# Refining a minibinder against an HPF/RaiA family protein

The target is an HPF/RaiA family ribosome-associated protein from a Verrucomicrobiales bacterium.

Target sequence: MKLTLTHRNHAPSKSIVELIQKELEALKADLQIDEARVHMERSLTDSPPFTASFHLVTPGPDVIVNATDHTLRAAVLKAFQQIMNKISHRHSKRLHRREVAPAIELSRRRPAGGHRSRP

Starting binder sequence: QNKIPFIIEFPDGTKIRITISAEKEGGEHTLEITFPENYDKLSEKERKLFKKAYSIAIDRYEKMFEEEQQ

Co-folded model of the target and the binder:
């Protein structure tokens, strides 16, 4: 995975960079990520002032999210929540479409031990 | 427009590129860290070296940022 972290108008924190790395590593279980571009910016005029923008390049559709909050950590966490929501929504759409069509094959192929223990 | 690129190279030829720039006086500072596609193939030992490398890069960027404000 190619990863680019960009910090604009804010001193980066080791804990924020480590958080981003940890969460991106965790996402690999659910999403193949070929490239991740993470932009973190502090606005001097906007409220909330911190924006975290993620652009995940995948073999399928890109995942693009933007989140703002009063701290950089909160903005980053919110952005990861949006990513997880988009991944879950994408999987739900695929399962829903298959359930409308012949979903029996999908049900047989989903063993109970799959990703249910994912934290 | 002061850009400071440097490359961290691992024994398997994997390279991590780090670029630090201060492109606008009085406001914009950019730290960019690029991890190559083969980063995922790193051993556990190499991943530990990577974590050390990114910690060093963050410490240097923070020092550069503080020096600019003085």
């Amino acid at each position: 995975m190619k990863l680019t972290l960009t910090h604009r108008n804010h001193a980066p924190s080791k804990s924020i960079v480590e958080l981003i790395q940890k969460e991106l590593e965790a996402l690999k279980a659910d999403l193949q990520i070929d490239e991740a571009r993470v932009h973190m910016e502090r606005s001097l005029t906007d409220s909330p002032p911190f924006t975290a923008s993620f652009h995940l390049v995948t073999p399928g559709p890109d995942v693009i999210v933007n989140a703002t909050d009063h701290t950089l950590r909160a903005a980053v966490l919110k952005a990861f929540q949006q990513i997880m929501n988009k991944i879950s929504h994408r999987h739900s759409k695929r399962l829903h479409r298959r359930e409308v069509a012949p979903a029996i094959e999908l049900s047989r192929r989903r063993p109970a031990g799959g990703h249910r223990s994912r934290p | 427009q002061n850009k400071i690129p440097f490359i961290i190279e691992f024994p398997d030829g994997t390279k991590i590129r780090i670029t630090i720039s201060a492109e606008k006086e009085g406001g914009e500072h950019t730290l960019e860290i690029t991890f190559p596609e083969n980063y995922d193939k790193l051993s556990e030992k190499e991943r530990k070296l990577f974590k050390k490398a990114y910690s060093i890069a963050i410490d240097r960027y923070e020092k550069m940022f503080e020096e600019e404000q003085q």

Every gain, loss and tie described here, like every structure, is a computed estimate rather than a measurement.

## 1. G26R/G27N/H29T

What does G26R/G27N/H29T do where a binder loop enters strand 3? The variant is predicted to bind better than the starting design, which has no reliable docking position. Binder N27 and T29 form backbone-to-backbone hydrogen bonds with target N9 and H7, as paired strands do. Binder R26 makes a backbone hydrogen bond to target R8, despite their like charges. No swap can be credited alone, and all three enter the template, the best design so far.

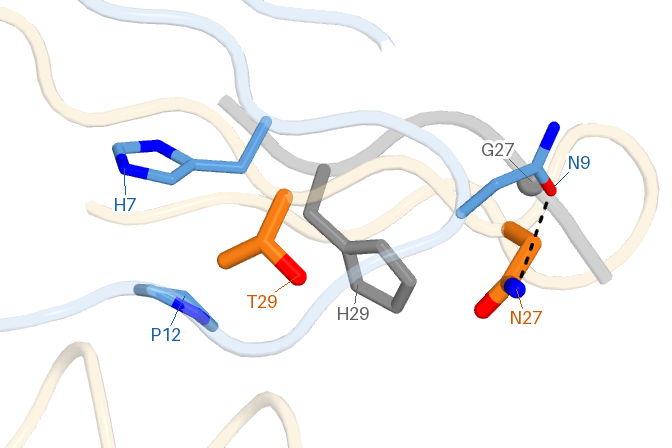
H29T and G27N beside target H7, N9 and P12, with the old binder laid onto the new pose, old side chains gray, new ones orange and target residues blue. These views use one predicted model apiece and draw its polar contacts as dashes; the text goes by what most predictions agree on, which may be fewer bonds.

## 2. R26F/E28R/T34K

How does R26F/E28R/T34K fare in the same loop and strand? By the model it is far less likely to bind, and it cannot be reliably placed. In the template, binder E28 rests against target T6 and R8, while binder T34 grazes target M1 and K2. New positive charges near the target's R8 and K2 may be repelled, though losing binder R26 could also matter.

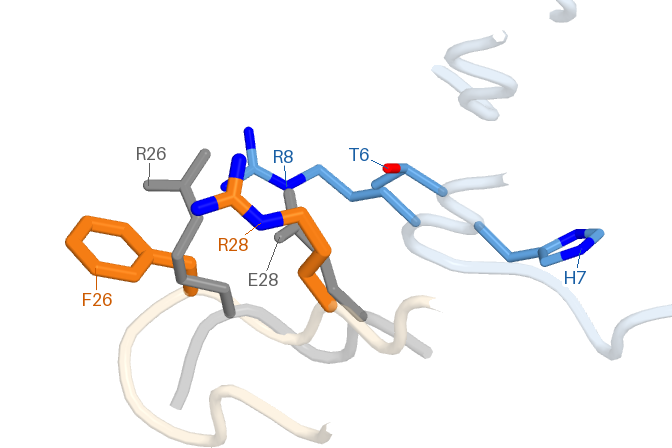
E28R and R26F with target T6, H7 and R8.

## 3. Y54Q

What happens when Y54Q removes a ring from binder helix 1? Predicted binding stays about the same. The tyrosine leans on target Q21 and hydrogen-bonds to it, while glutamine keeps only the bond. The ring's contact seems dispensable here, but the template retains Y54.

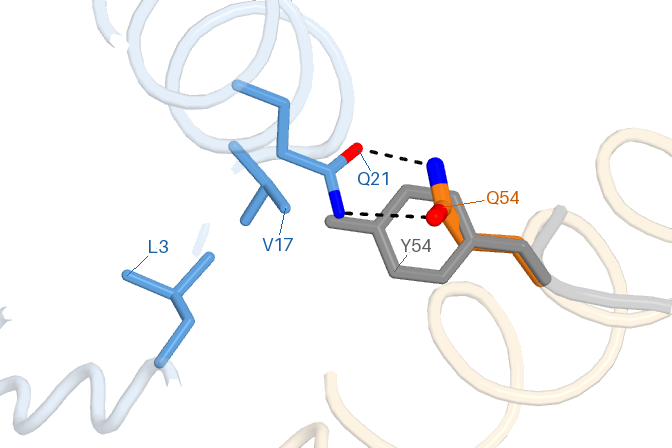
Y54Q with target L3, V17 and Q21.

## 4. I33R

How does strand 3 respond to I33R? The variant is predicted to bind far worse, with no dependable placement. Binder I33 pairs its backbone with target L3 and nestles against that leucine. A long, charged arginine probably suits this greasy spot poorly.

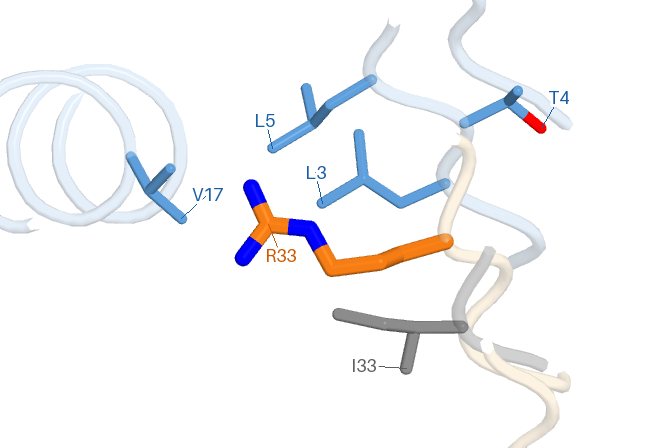
I33R, laid onto the earlier pose, with target L3, T4, L5 and V17.

## 5. R26Y/I33W/Y61M

What comes of changing loop, strand and helix together with R26Y/I33W/Y61M? The model finds binding far less likely and gives no trustworthy complex. In the template, binder Y61 hydrogen-bonds to target H7 and the L5 backbone, and touches H7, P12 and V17. Tryptophan may crowd target L3, or binder R26 may be missed, but the effects cannot be separated.

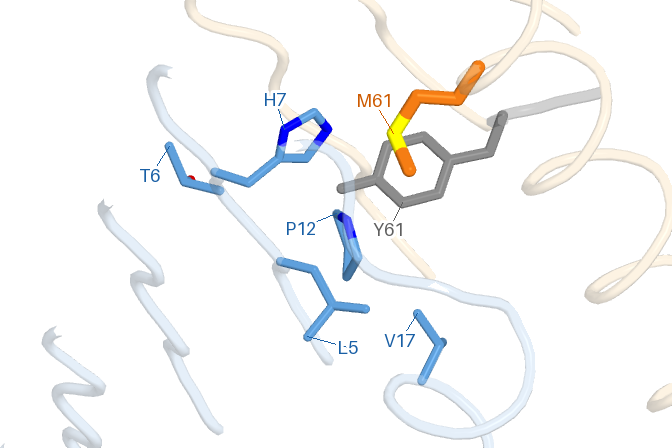
Y61M with target L5, T6, H7, P12 and V17.

## 6. E28K

What does a lone charge reversal on strand 3, E28K, do? It is predicted to bind worse. Where glutamate lies against target T6 and R8, lysine meets R8 and N9 and forms a salt bridge with target E41. The binder shifts, and its R26 and N27 lose their backbone bonds to target R8 and N9. Those losses and repulsion from R8 probably outweigh the new contacts.

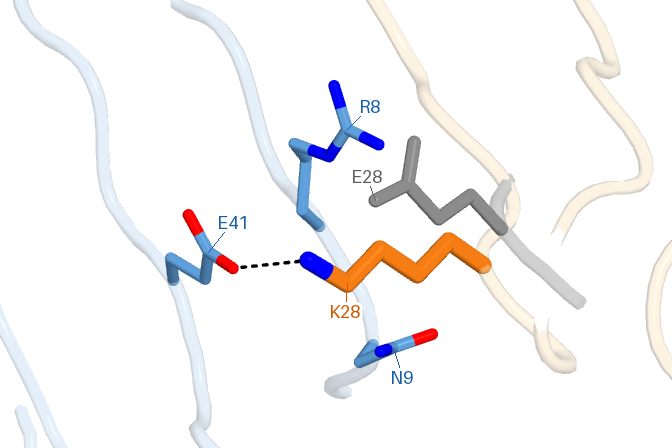
E28K with target R8, N9 and E41, the old binder laid onto the new pose.

## 7. Y61L

What follows from Y61L, a smaller side chain on helix 1? This variant is predicted to bind far better and becomes the template. Leucine gives up the tyrosine's hydrogen bonds to target L5 and H7, keeping only its contact with P12. Elsewhere, binder L31, F35 and Y54 gain contacts with target V17, L3 and E18, respectively. A compact side chain may let the surfaces settle together, which can be worth more than individual hydrogen bonds.

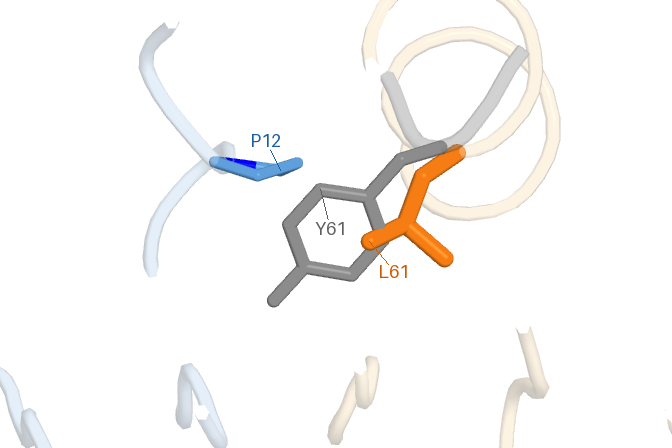
Y61L with target P12, the old binder laid onto the new pose.

## 8. E32R

How does reversing another strand 3 charge with E32R turn out? By the model, binding is far less likely, and no convincing arrangement emerges. Binder E32 lies along target K2 and forms a salt bridge with it. Arginine presumably turns that attraction into repulsion.

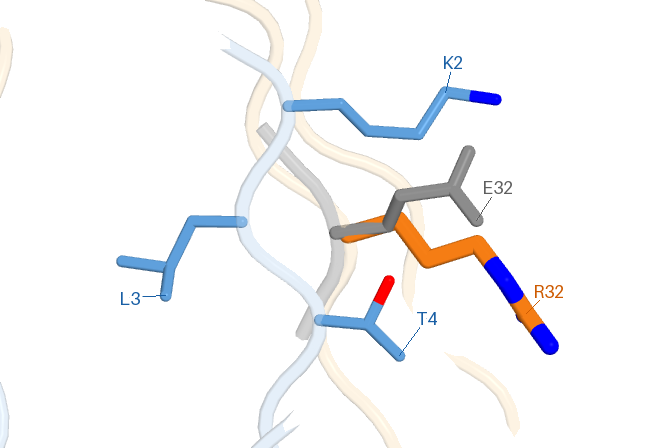
E32R with target K2, L3 and T4.

## 9. E32V/F35M/F65M

What about E32V/F35M/F65M, spanning strand 3 and helix 1? The variant is predicted to bind far worse. Valine loses the salt bridge to target K2. Binder M35 keeps its backbone bond to target M1 but lets go of L3. Binder M65 finds no lasting partner, whereas phenylalanine covers the target loop from N9 to P12. Any of these losses could contribute.

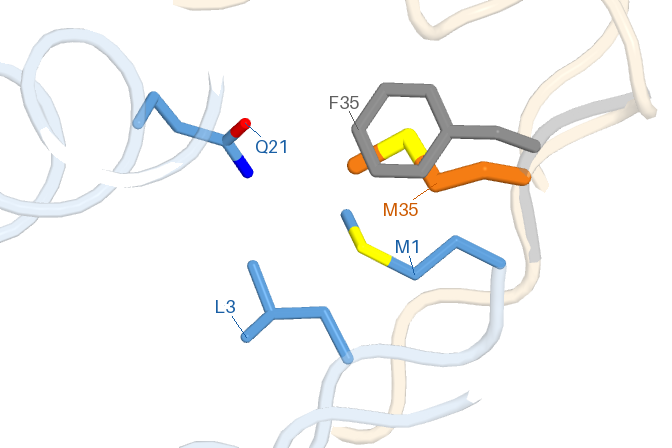
F35M with target M1, L3 and Q21.

## 10. F35Y

What does adding a hydroxyl to strand 3 through F35Y do? The variant is predicted to bind better, and Y35 joins the template. Tyrosine preserves the backbone bond and close contact with target M1, while trading contact with target L3 for a hydrogen bond to Q21. Linking the target's strand and helix through one residue plausibly explains the gain.

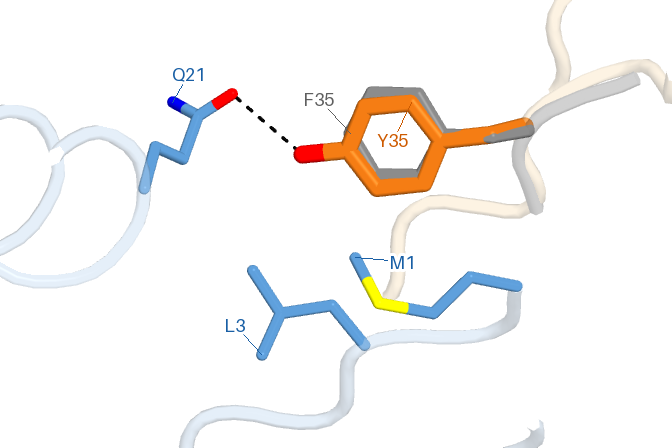
F35Y with target M1, L3 and Q21.

## 11. T19I/S55N/F65Y

Where does T19I/S55N/F65Y lead? By the model, it is about as likely to bind as the template, which stands. Binder position 19, on strand 2, has no stable target contact either way. On the helix, N55 still touches target K14 but lacks the serine's hydrogen bond, while Y65 gains one to the backbone of target H10. These changes may cancel, or each may matter little.

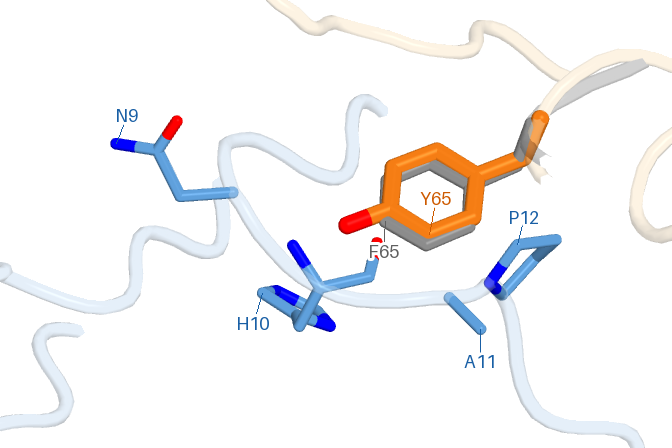
F65Y with target N9, H10, A11 and P12.

## 12. E28F/I33E/F65Y

And if that tyrosine accompanies two strand swaps, in E28F/I33E/F65Y? The variant is predicted to bind far worse and has no credible docked structure. Since F65Y is tolerated in the previous variant, suspicion falls on the strand. E28F removes a negative charge beside target R8, and I33E puts one beside the target's hydrophobic L3.

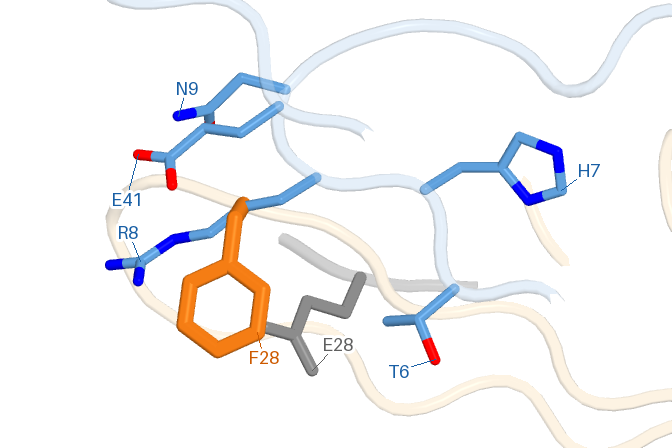
E28F, laid onto the earlier pose, with target T6, H7, R8, N9 and E41.

## 13. I33M

How does an uncharged swap on strand 3, I33M, compare? The model rates it less likely to bind. The backbone bond to target L3 survives, and binder T30 gains a hydrogen bond to target T6, but binder L31 no longer sits snugly against target L5 and V17. Isoleucine's branched side chain favors strand geometry and may help position its neighbors.

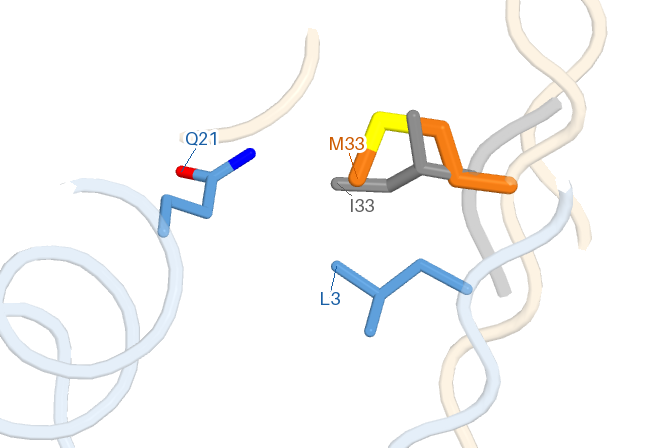
I33M with target L3 and Q21.

## 14. R26Q

What happens when R26Q removes a positive charge from the binder loop beside target R8? The variant is predicted to bind far worse. The like-charge pairing disappears, but so does the backbone bond to R8, and glutamine makes no persistent contact. Binder L31, L61 and F65 also lose touch with target V17, P12 and N9, respectively. Arginine seems to help seat the whole binder, which charge alone would not suggest.

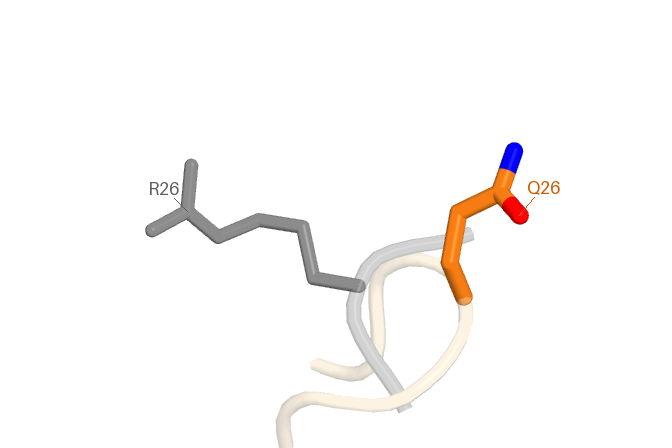
R26Q, the old binder laid onto the new pose, with no target residue near enough to draw.

## 15. L31M

What does L31M do in the middle of strand 3? Predicted binding is essentially unchanged, so the template keeps L31. Methionine holds the backbone bond to target L5 and the contact with V17, though it no longer presses against L5. Binder T30 and Y35 gain contacts with target T6 and L3, which may compensate.

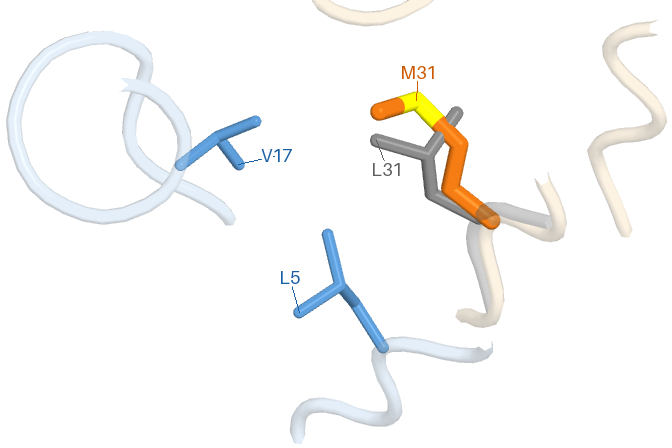
L31M with target L5 and V17.

## 16. E28T/T30A/E32V

How do smaller side chains along strand 3, E28T/T30A/E32V, perform? The variant is predicted to bind worse. Binder T28 only brushes target T6 and R8, where glutamate makes fuller contact, and position 30 remains marginal. Binder V32 touches target K2 and T4 but cannot form the salt bridge. Losing both acids opposite a positively charged strand is the likely cost.

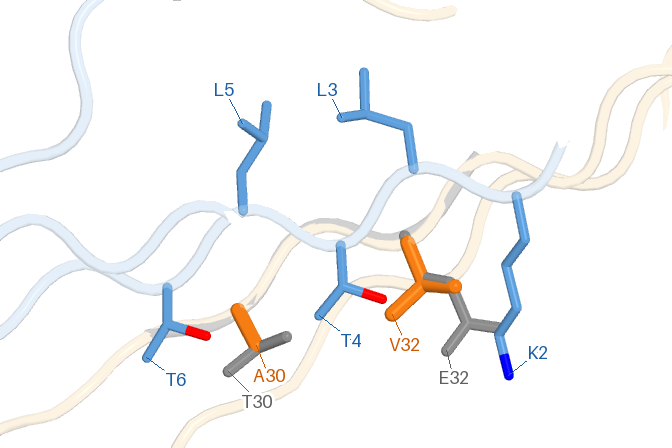
E32V and T30A with target K2, L3, T4, L5 and T6.

## 17. T29S/E32N/F65W

What results from T29S/E32N/F65W, across strand and helix? By the model, it is far less likely to bind. Binder S29 keeps the backbone bond to target H7 and adds contact with P12, while binder W65 covers target H10 to P12 instead of N9 to A11. Binder N32 exchanges the salt bridge with target K2 for a hydrogen bond to T4. The lost bridge fits the other results at position 32, though it is not isolated here.

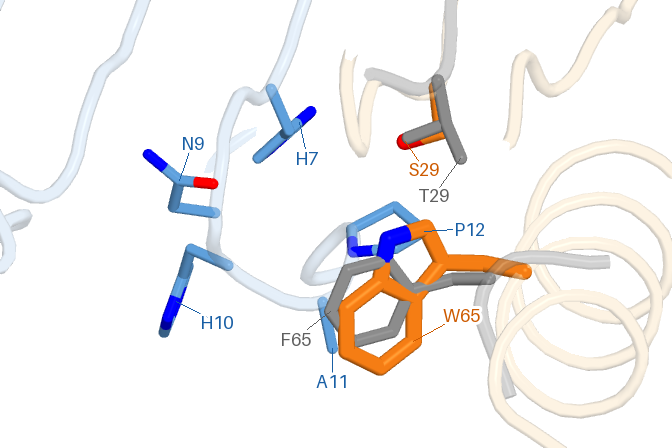
F65W and T29S with target H7, N9, H10, A11 and P12.

## What this target wants from a binder

The best design is variant 10, carrying G26R/G27N/H29T/F35Y/Y61L. It is predicted to bind far better than the start, with a confidently modelled interface.

Final binder sequence: QNKIPFIIEFPDGTKIRITISAEKERNETTLEITYPENYDKLSEKERKLFKKAYSIAIDRLEKMFEEEQQ

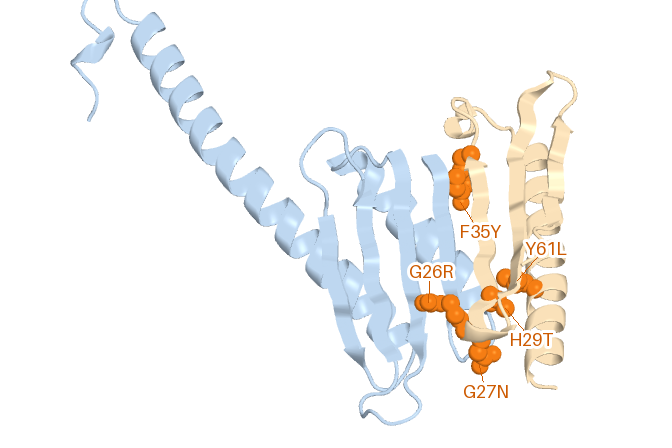
The final complex, with the target pale blue, the binder pale orange and side chains that differ from the start as orange spheres.

The predictions favor a binder strand that pairs with the target's first strand and its flanks, joining binder N27, T29, L31, I33 and Y35 to the backbones of target N9, H7, L5, L3 and M1. Along it, they favor glutamates at 28 and 32 facing target R8 and K2, leucine or methionine at 31, isoleucine at 33, and a tyrosine at 35 that reaches target Q21. Arginine is preferred at binder loop position 26.

On the binder helix, they favor a compact leucine at 61 against target P12, and probably an aromatic ring at 65 over the target's loop. Position 54 tolerates tyrosine or glutamine. Binder S55, I58 and D59 surround target K14, and binder D40 forms a salt bridge with target K28, though no variant isolates their contributions.

The predictions argue against positive charges at binder positions 28, 32 and 33, against replacing R26 or I33, and against the bulkier tyrosine at 61.